Client: What surface of the target does this binder cover?

Consultant: It covers a patch of strands and adjoining loops on a fibronectin type-III domain-containing protein from Attheya septentrionalis, where hydrophobic side chains lie among charged ones. All structures and binding outcomes here are computed predictions, not measurements.

Client: The target sequence is: MASLPAAPKLDFIGATETEITVDFMPTAAVHSYELEWKQYPQSWASDAQRCIFKTSDVGATKKIRANATELDPGMTYTIRVVCKDGSGNRGKPGPDLIIDTEAVSCTPKPSCIIL

The starting minibinder, 72 residues long, is: QYYEEFYRENPEEAERYYNRYLSLSEEDRIRIYQMVKEYARRFGVPRFRSSEEFAYLLYRFLREYGLERLLQ

Co-folded model of the target and the binder:
């Protein structure tokens, strides 16, 4: 009865070597969201990292932008969001995005020497 | 930009394919993701700019190569 709404679908915004940015439209009556991420083929149960943010930090009609941080370069990540209520209950996770971080751009100096 | 316009012309089919892709196992999604990445490079798309762009390129890839069965 008091089940949380379905987690929103994430949209990919951008990636760097160490961060991936996504956004989503918040769902009414959700206390907080939890962004979860892991590398493939790691386990959601034991290896996922998390970041929690409260709905009160954004407007109800405005997309929420969230970052997965401290990522490894050149890796394939899976990212999902989960709704949470005020009691700490977690809803069903939304569909994961699969996104690569950028590779380290330490390919030797194609343009640095010229300057 | 061209892909965004094309997606708008076929949004229901592309969305249907993308939703099927999202329902697959992690292993199958990773495999398909890598195929679509390689396909996208042919059109000067070194990285996906949005989920909508990926969905369109997935749709186009599967239709062009007749690989819709990968979504099953």
């Amino acid at each position: 009865m008091a089940s949380l709404p379905a987690a929103p679908k994430l949209d990919f915004i951008g990636a760097t070597e160490t961060e991936i940015t996504v956004d989503f439209m918040p769902t009414a009556a959700v206390h907080s969201y939890e962004l979860e991420w892991k590398q493939y083929p790691q386990s959601w149960a034991s290896d996922a990292q998390r970041c929690i943010f409260k709905t009160s930090d954004v407007g109800a009609t405005k997309k929420i932008r969230a970052n997965a941080t401290e990522l490894d370069p050149g890796m394939t990540y899976t990212i999902r969001v989960v709704c949470k209520d005020g009691s700490g209950n977690r809803g069903k996770p939304g569909p994961d995005l699969i996104i690569d971080t950028e590779a380290v751009s330490c390919t030797p100096k194609p343009s640095c020497i010229i300057l | 930009q061209y892909y965004e316009e094309f997606y708008r012309e076929n949004p229901e089919e592309a969305e249907r394919y993308y939703n099927r892709y999202l329902s697959l196992s992690e292993e199958d999604r990773i495999r398909i993701y890598q195929m679509v990445k390689e396909y996208a490079r042919r059109f000067g798309v070194p990285r996906f700019r949005s989920s909508e762009e990926f969905a369109y390129l997935l749709y186009r890839f599967l239709r062009e190569y007749g690989l819709e069965r990968l979504l099953q």

Each variant is compared with the parent, the best design so far. In binder helix 3, Glu26 forms a salt bridge with target Lys38 and rests against Tyr40 and Thr78, close to the like-charged Asp96. What does E26N do?

Consultant: It is predicted to impair binding, and the binder cannot be placed with confidence. Losing the attraction to Lys38 probably outweighs any relief from repulsion.

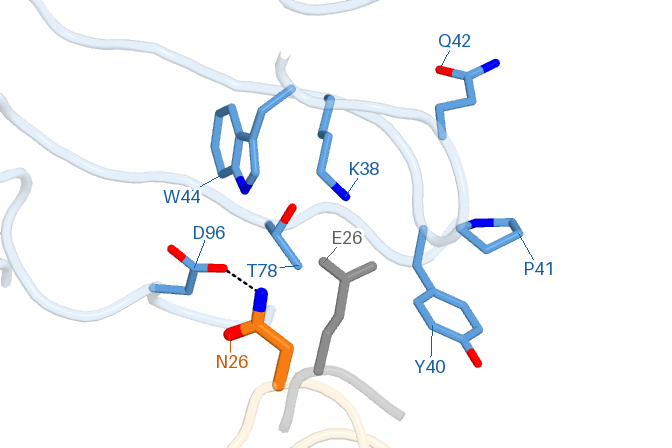
E26N near target Lys38, Tyr40, Thr78 and Asp96, with the old side chain gray, the new one orange and target residues blue. Throughout, dashed lines are the polar contacts of just the one model drawn; the discussion ignores those that don't recur across predictions.

Client: Arg47, in a binder loop, pairs with target Glu102. How does R47Y fare?

Consultant: Predicted binding is reduced, and no reliable pose emerges. Tyrosine has no positive charge to offer the glutamate, which may explain the loss.

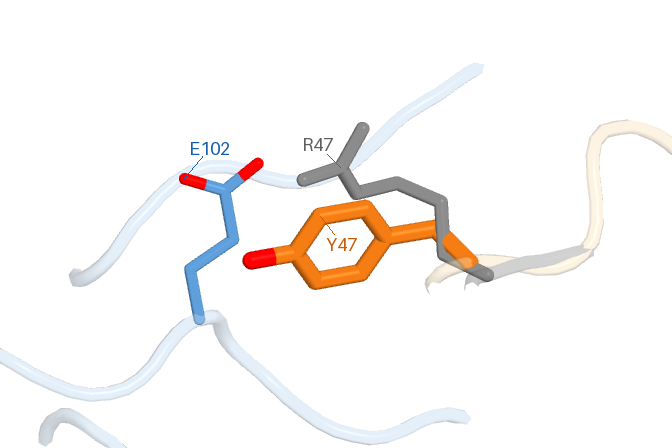
R47Y beside target Glu102.

Client: Lys37, on binder helix 3, makes a salt bridge to target Asp100. What about K37M?

Consultant: Predicted binding falls sharply, leaving the docking uncertain. Methionine is similar in length but neutral, so the charge seems to matter.

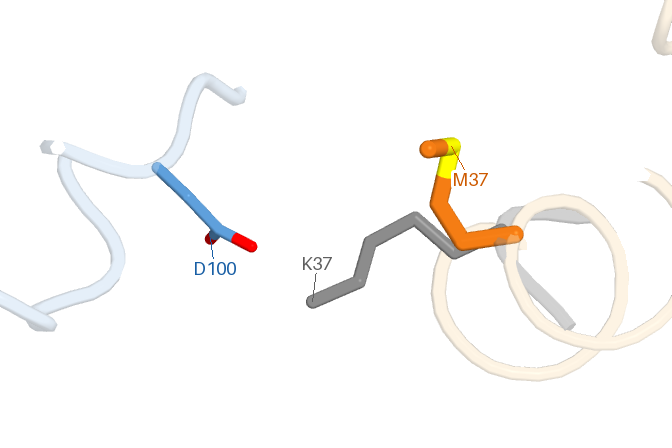
K37M laid onto the parent's pose, by target Asp100.

Client: One turn away, binder Tyr33 lies against target Ile98 and Asp100 and hydrogen-bonds to the latter's backbone. And Y33R?

Consultant: It is predicted to impair binding severely, with no trustworthy placement. Despite the nearby acid, flexible arginine apparently cannot stand in for the ring and its hydroxyl.

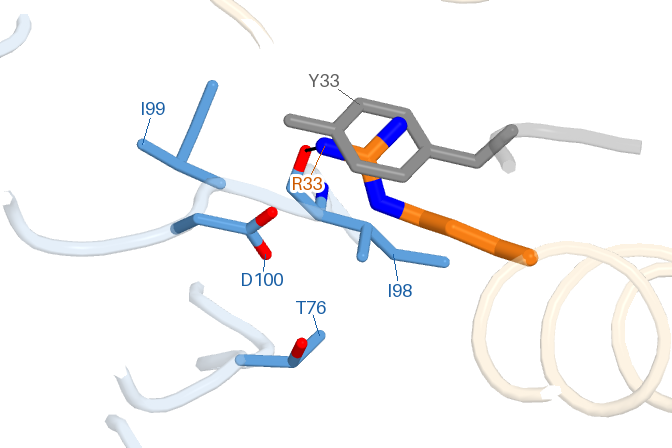
Y33R with target Thr76, Ile98, Ile99 and Asp100.

Client: What if K37F replaces the lysine paired with target Asp100?

Consultant: Predicted binding is greatly reduced, and the arrangement is unresolved. As with methionine, hydrophobic bulk seems no substitute for the salt bridge.

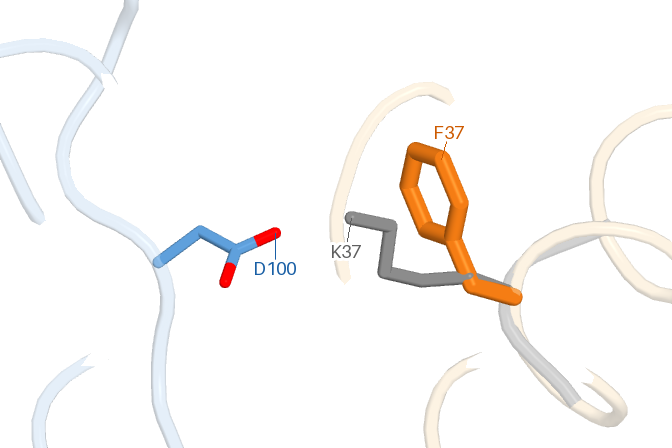
K37F laid onto the parent's pose, by target Asp100.

Client: Leu22, on binder helix 2, leans on target Lys9. What happens with L22Y?

Consultant: Predicted binding is essentially unchanged, so the parent stays. The tyrosine only grazes target Asp96 and Leu97, and binder Ser51 loses contact with target Asp11. The ring appears tolerated without adding much.

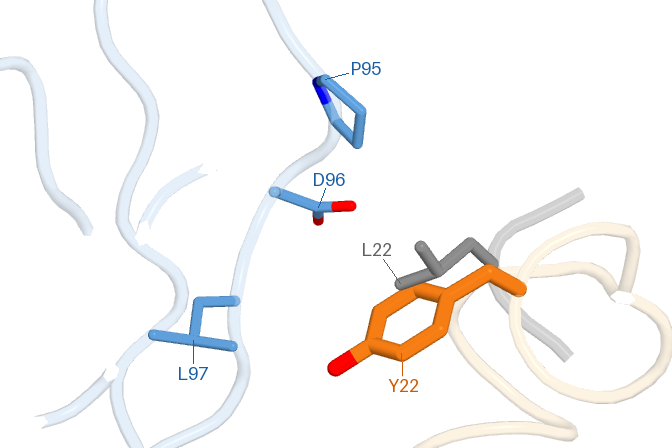
L22Y near target Pro95, Asp96 and Leu97.

Client: Ile30, on binder helix 3, sits against target Tyr40 and Ile98. What does I30F bring?

Consultant: Predicted binding is greatly improved, and this variant becomes the parent. Phe30 meets target Tyr40 and Thr76. Its broad aromatic ring probably covers this patch more fully than isoleucine does.

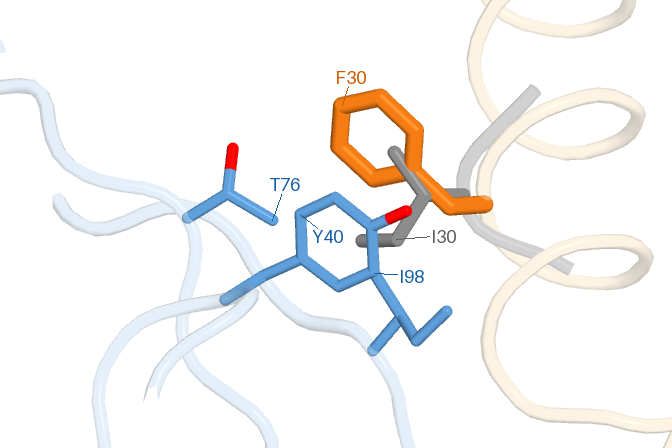
I30F with target Tyr40, Thr76 and Ile98.

Client: Binder Glu27, early in the same helix, just brushes target Tyr40. How about E27P?

Consultant: That replacement is predicted to impair binding. Proline makes equally faint contact, while binder Ser51 comes away from target Asp11. Its backbone constraint may shift how the helices sit.

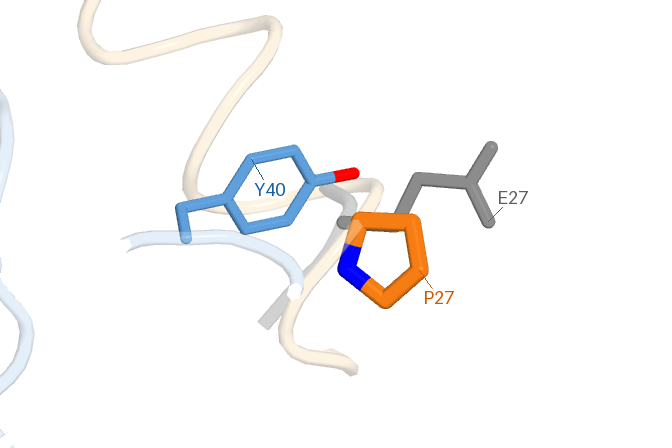
E27P beside target Tyr40.

Client: Back at binder Leu22, against target Lys9, what does L22R do?

Consultant: Predicted binding drops steeply. Arginine scarcely reaches target Pro95. Binder Tyr33 and Lys37 gain some packing, but Asn19 loses its hydrogen bond to target Lys9, and packing against target Thr78 and Asp11 goes too. Since neutral tyrosine is tolerated, repulsion from Lys9 is a plausible cause.

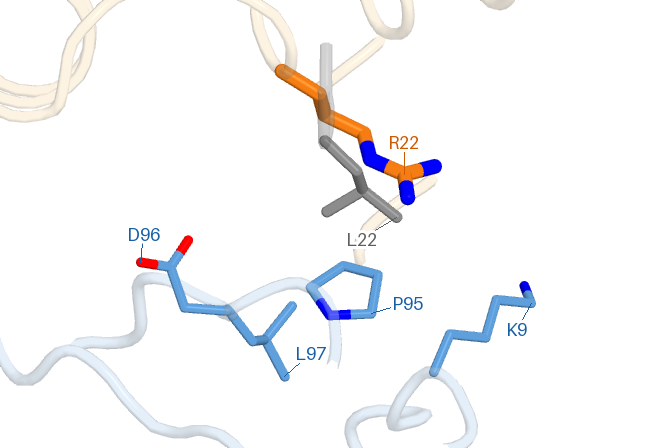
L22R near target Lys9, Pro95, Asp96 and Leu97.

Client: Ser51, on binder helix 4, touches target Asp11 and hydrogen-bonds to the backbone of Phe12 through both side chain and backbone. And S51T?

Consultant: It is predicted to improve binding and is carried forward. Threonine keeps the side-chain bond to Phe12. Binder Tyr33 and Phe48 gain contact with target Ile99, and Tyr33 with Thr76, although binder Glu26 leaves target Thr78. The added methyl may subtly reseat the binder.

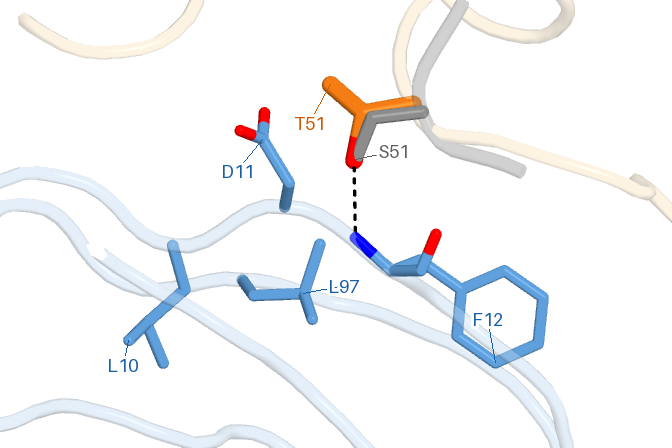
S51T with target Leu10, Asp11, Phe12 and Leu97.

Client: Arg29, on binder helix 3, lies against target Asp96 in a salt bridge. What follows from R29Q?

Consultant: Predicted binding is improved, making this the new parent. Glutamine hydrogen-bonds to the Asp96 backbone and touches target Ile98. Binder Glu26 gains packing and a hydrogen bond with target Thr78, while Tyr33 gives up its contact with target Thr76 and a bond to Asp100. A smaller, neutral residue may let this end of the helix settle better.

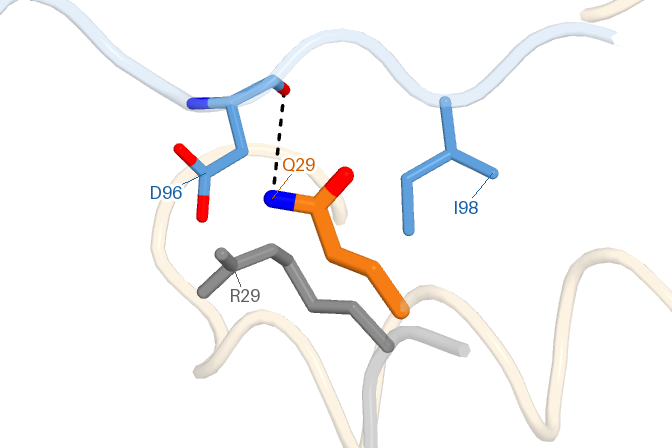
R29Q beside target Asp96 and Ile98.

Client: Binder Tyr33 now covers target Ile98, Ile99 and Asp100, still bonded to the Asp100 backbone. How does Y33R fare in this parent?

Consultant: Predicted binding is again greatly reduced, with no dependable pose. The gains elsewhere apparently do not make the tyrosine dispensable.

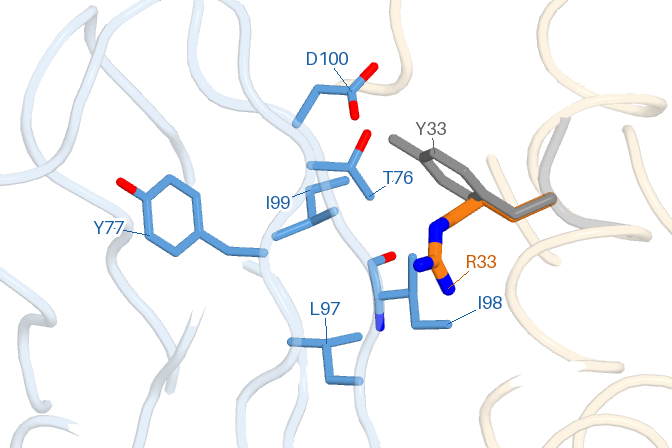
Y33R laid onto the parent's pose, near target Thr76, Ile98, Ile99 and Asp100.

Client: Glu15, on binder helix 2, makes only glancing contact with target Lys9. What about E15P?

Consultant: This is predicted to improve binding, and Pro15 joins the parent. It has no lasting contact with the target, so contacts do not explain the gain. It might steady the binder's own backbone.

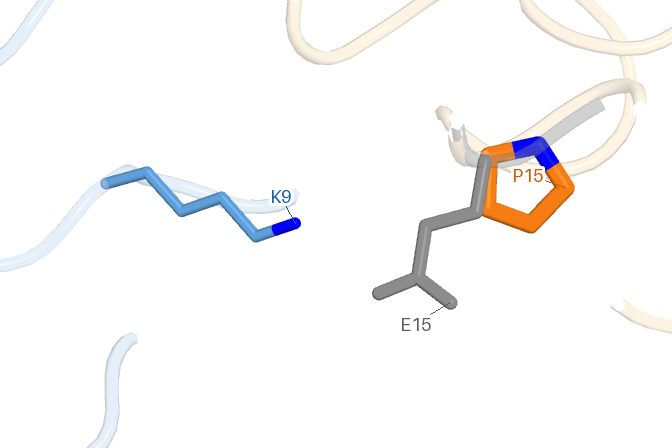
E15P near target Lys9.

Client: Binder loop residue Arg49 skims target Phe12 and Ile13. What does R49V do?

Consultant: Predicted binding is reduced. Valine skims the same residues, but binder Phe48 parts from target Ile99. Perhaps the branched side chain reshapes the loop.

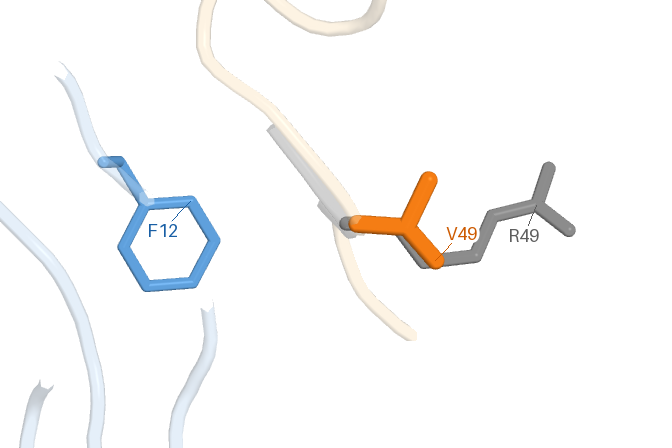
R49V beside target Phe12.

Client: Tyr18, on binder helix 2, lightly touches target Leu10 and Leu97. And Y18L?

Consultant: The replacement is predicted to impair binding. Leucine finds no consistent partner on the target. Binder Leu22 loses target Lys9 and Pro95, and binder Tyr33 loses target Ile99, suggesting that the ring supports other interface residues.

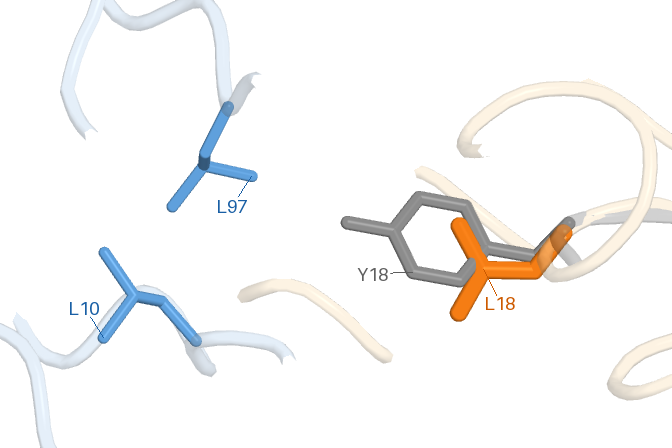
Y18L near target Leu10 and Leu97.

Client: Binder Glu26 still pairs with target Lys38, near Asp96, and rests on Tyr40 and Thr78, hydrogen-bonding to the latter. What happens with E26P?

Consultant: There is a large loss of predicted binding. Proline makes only marginal contact with target Tyr40, Asp96 and Ile98. Together with the asparagine result, this points to a need for glutamate's charge and reach.

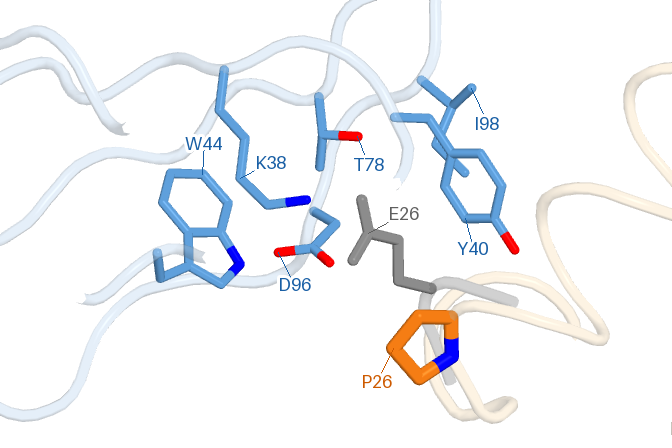
E26P with target Lys38, Tyr40, Thr78, Asp96 and Ile98.

Client: Binder Gln29 bonds to the backbone of target Asp96 and touches Ile98. What does the reversal, Q29R, give?

Consultant: Predicted binding is reduced. The salt bridge with Asp96 returns, and contacts with target Tyr40 and Thr76 are added, but binder Glu26 loses its hold on target Thr78. Arginine seems to cost its neighbour more than the bridge provides.

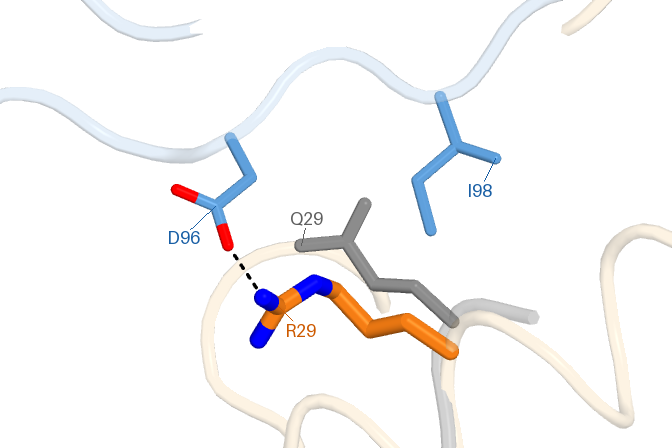
Q29R beside target Asp96 and Ile98.

Client: Binder Tyr33 spans target Ile98 to Asp100, with hydrogen bonds to Asp100. How about Y33L?

Consultant: It is predicted to impair binding greatly, and the binder's position becomes uncertain. Hydrophobicity alone appears insufficient, though neither leucine nor arginine separates the ring's role from the hydroxyl's.

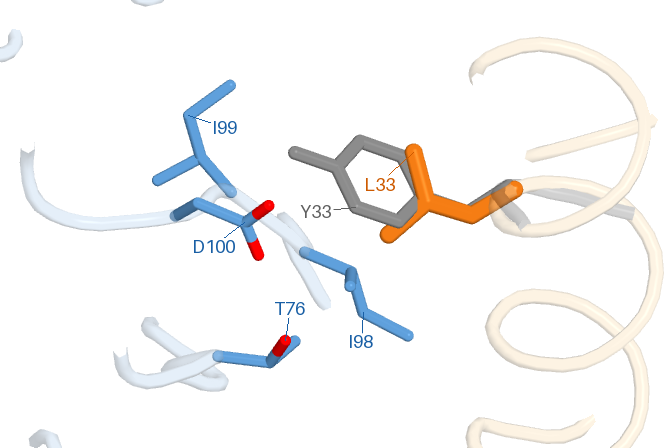
Y33L laid onto the parent's pose, near target Thr76, Ile98, Ile99 and Asp100.

Client: And Q29M, at the binder glutamine that meets target Ile98 and the Asp96 backbone?

Consultant: Predicted binding is about the same, so the parent keeps Gln29. Methionine rests against Asp96, and binder Thr51 loses its backbone-to-backbone bond with target Phe12. Avoiding arginine's charge or bulk thus seems to matter more than glutamine's hydrogen bond.

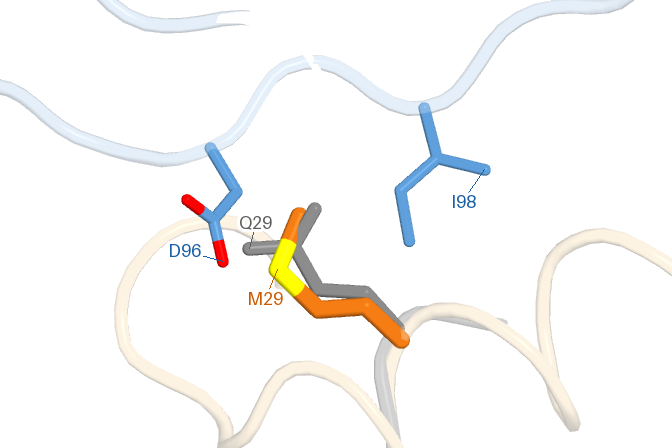
Q29M beside target Asp96 and Ile98.

Client: Which design is best overall?

Consultant: E15P+R29Q+I30F+S51T, which has a confidently modelled interface and greatly improved predicted binding over the start. Its sequence is: QYYEEFYRENPEEAPRYYNRYLSLSEEDQFRIYQMVKEYARRFGVPRFRSTEEFAYLLYRFLREYGLERLLQ

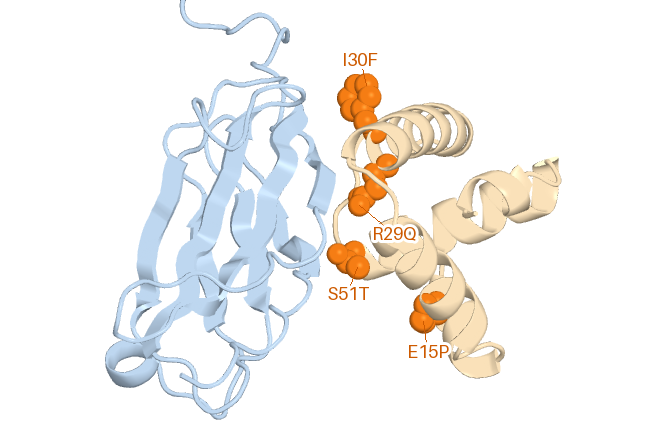
The final complex, target pale blue and binder pale orange, with side chains that differ from the start as orange spheres.

Client: So what does this target want from a binder?

Consultant: The predictions favor an interface carried by binder helix 3. Its centre is aromatic: Phe30 against target Tyr40, Thr76 and Ile98, and Tyr33 along target Ile98 to Asp100, with hydrogen bonds to Asp100. Around it they favor matched charges, with binder Glu26, Lys37 and Arg47 facing target Lys38, Asp100 and Glu102 respectively.

Elsewhere on the binder, they prefer neutral glutamine or methionine at 29, threonine at 51 against the backbone of target Phe12, and proline at 15. Tyr18 and Arg49 are worth keeping despite their faint contacts. The predictions argue against removing those three salt bridges, replacing Tyr33, putting arginine at 22 or 29, or putting proline at 26 or 27.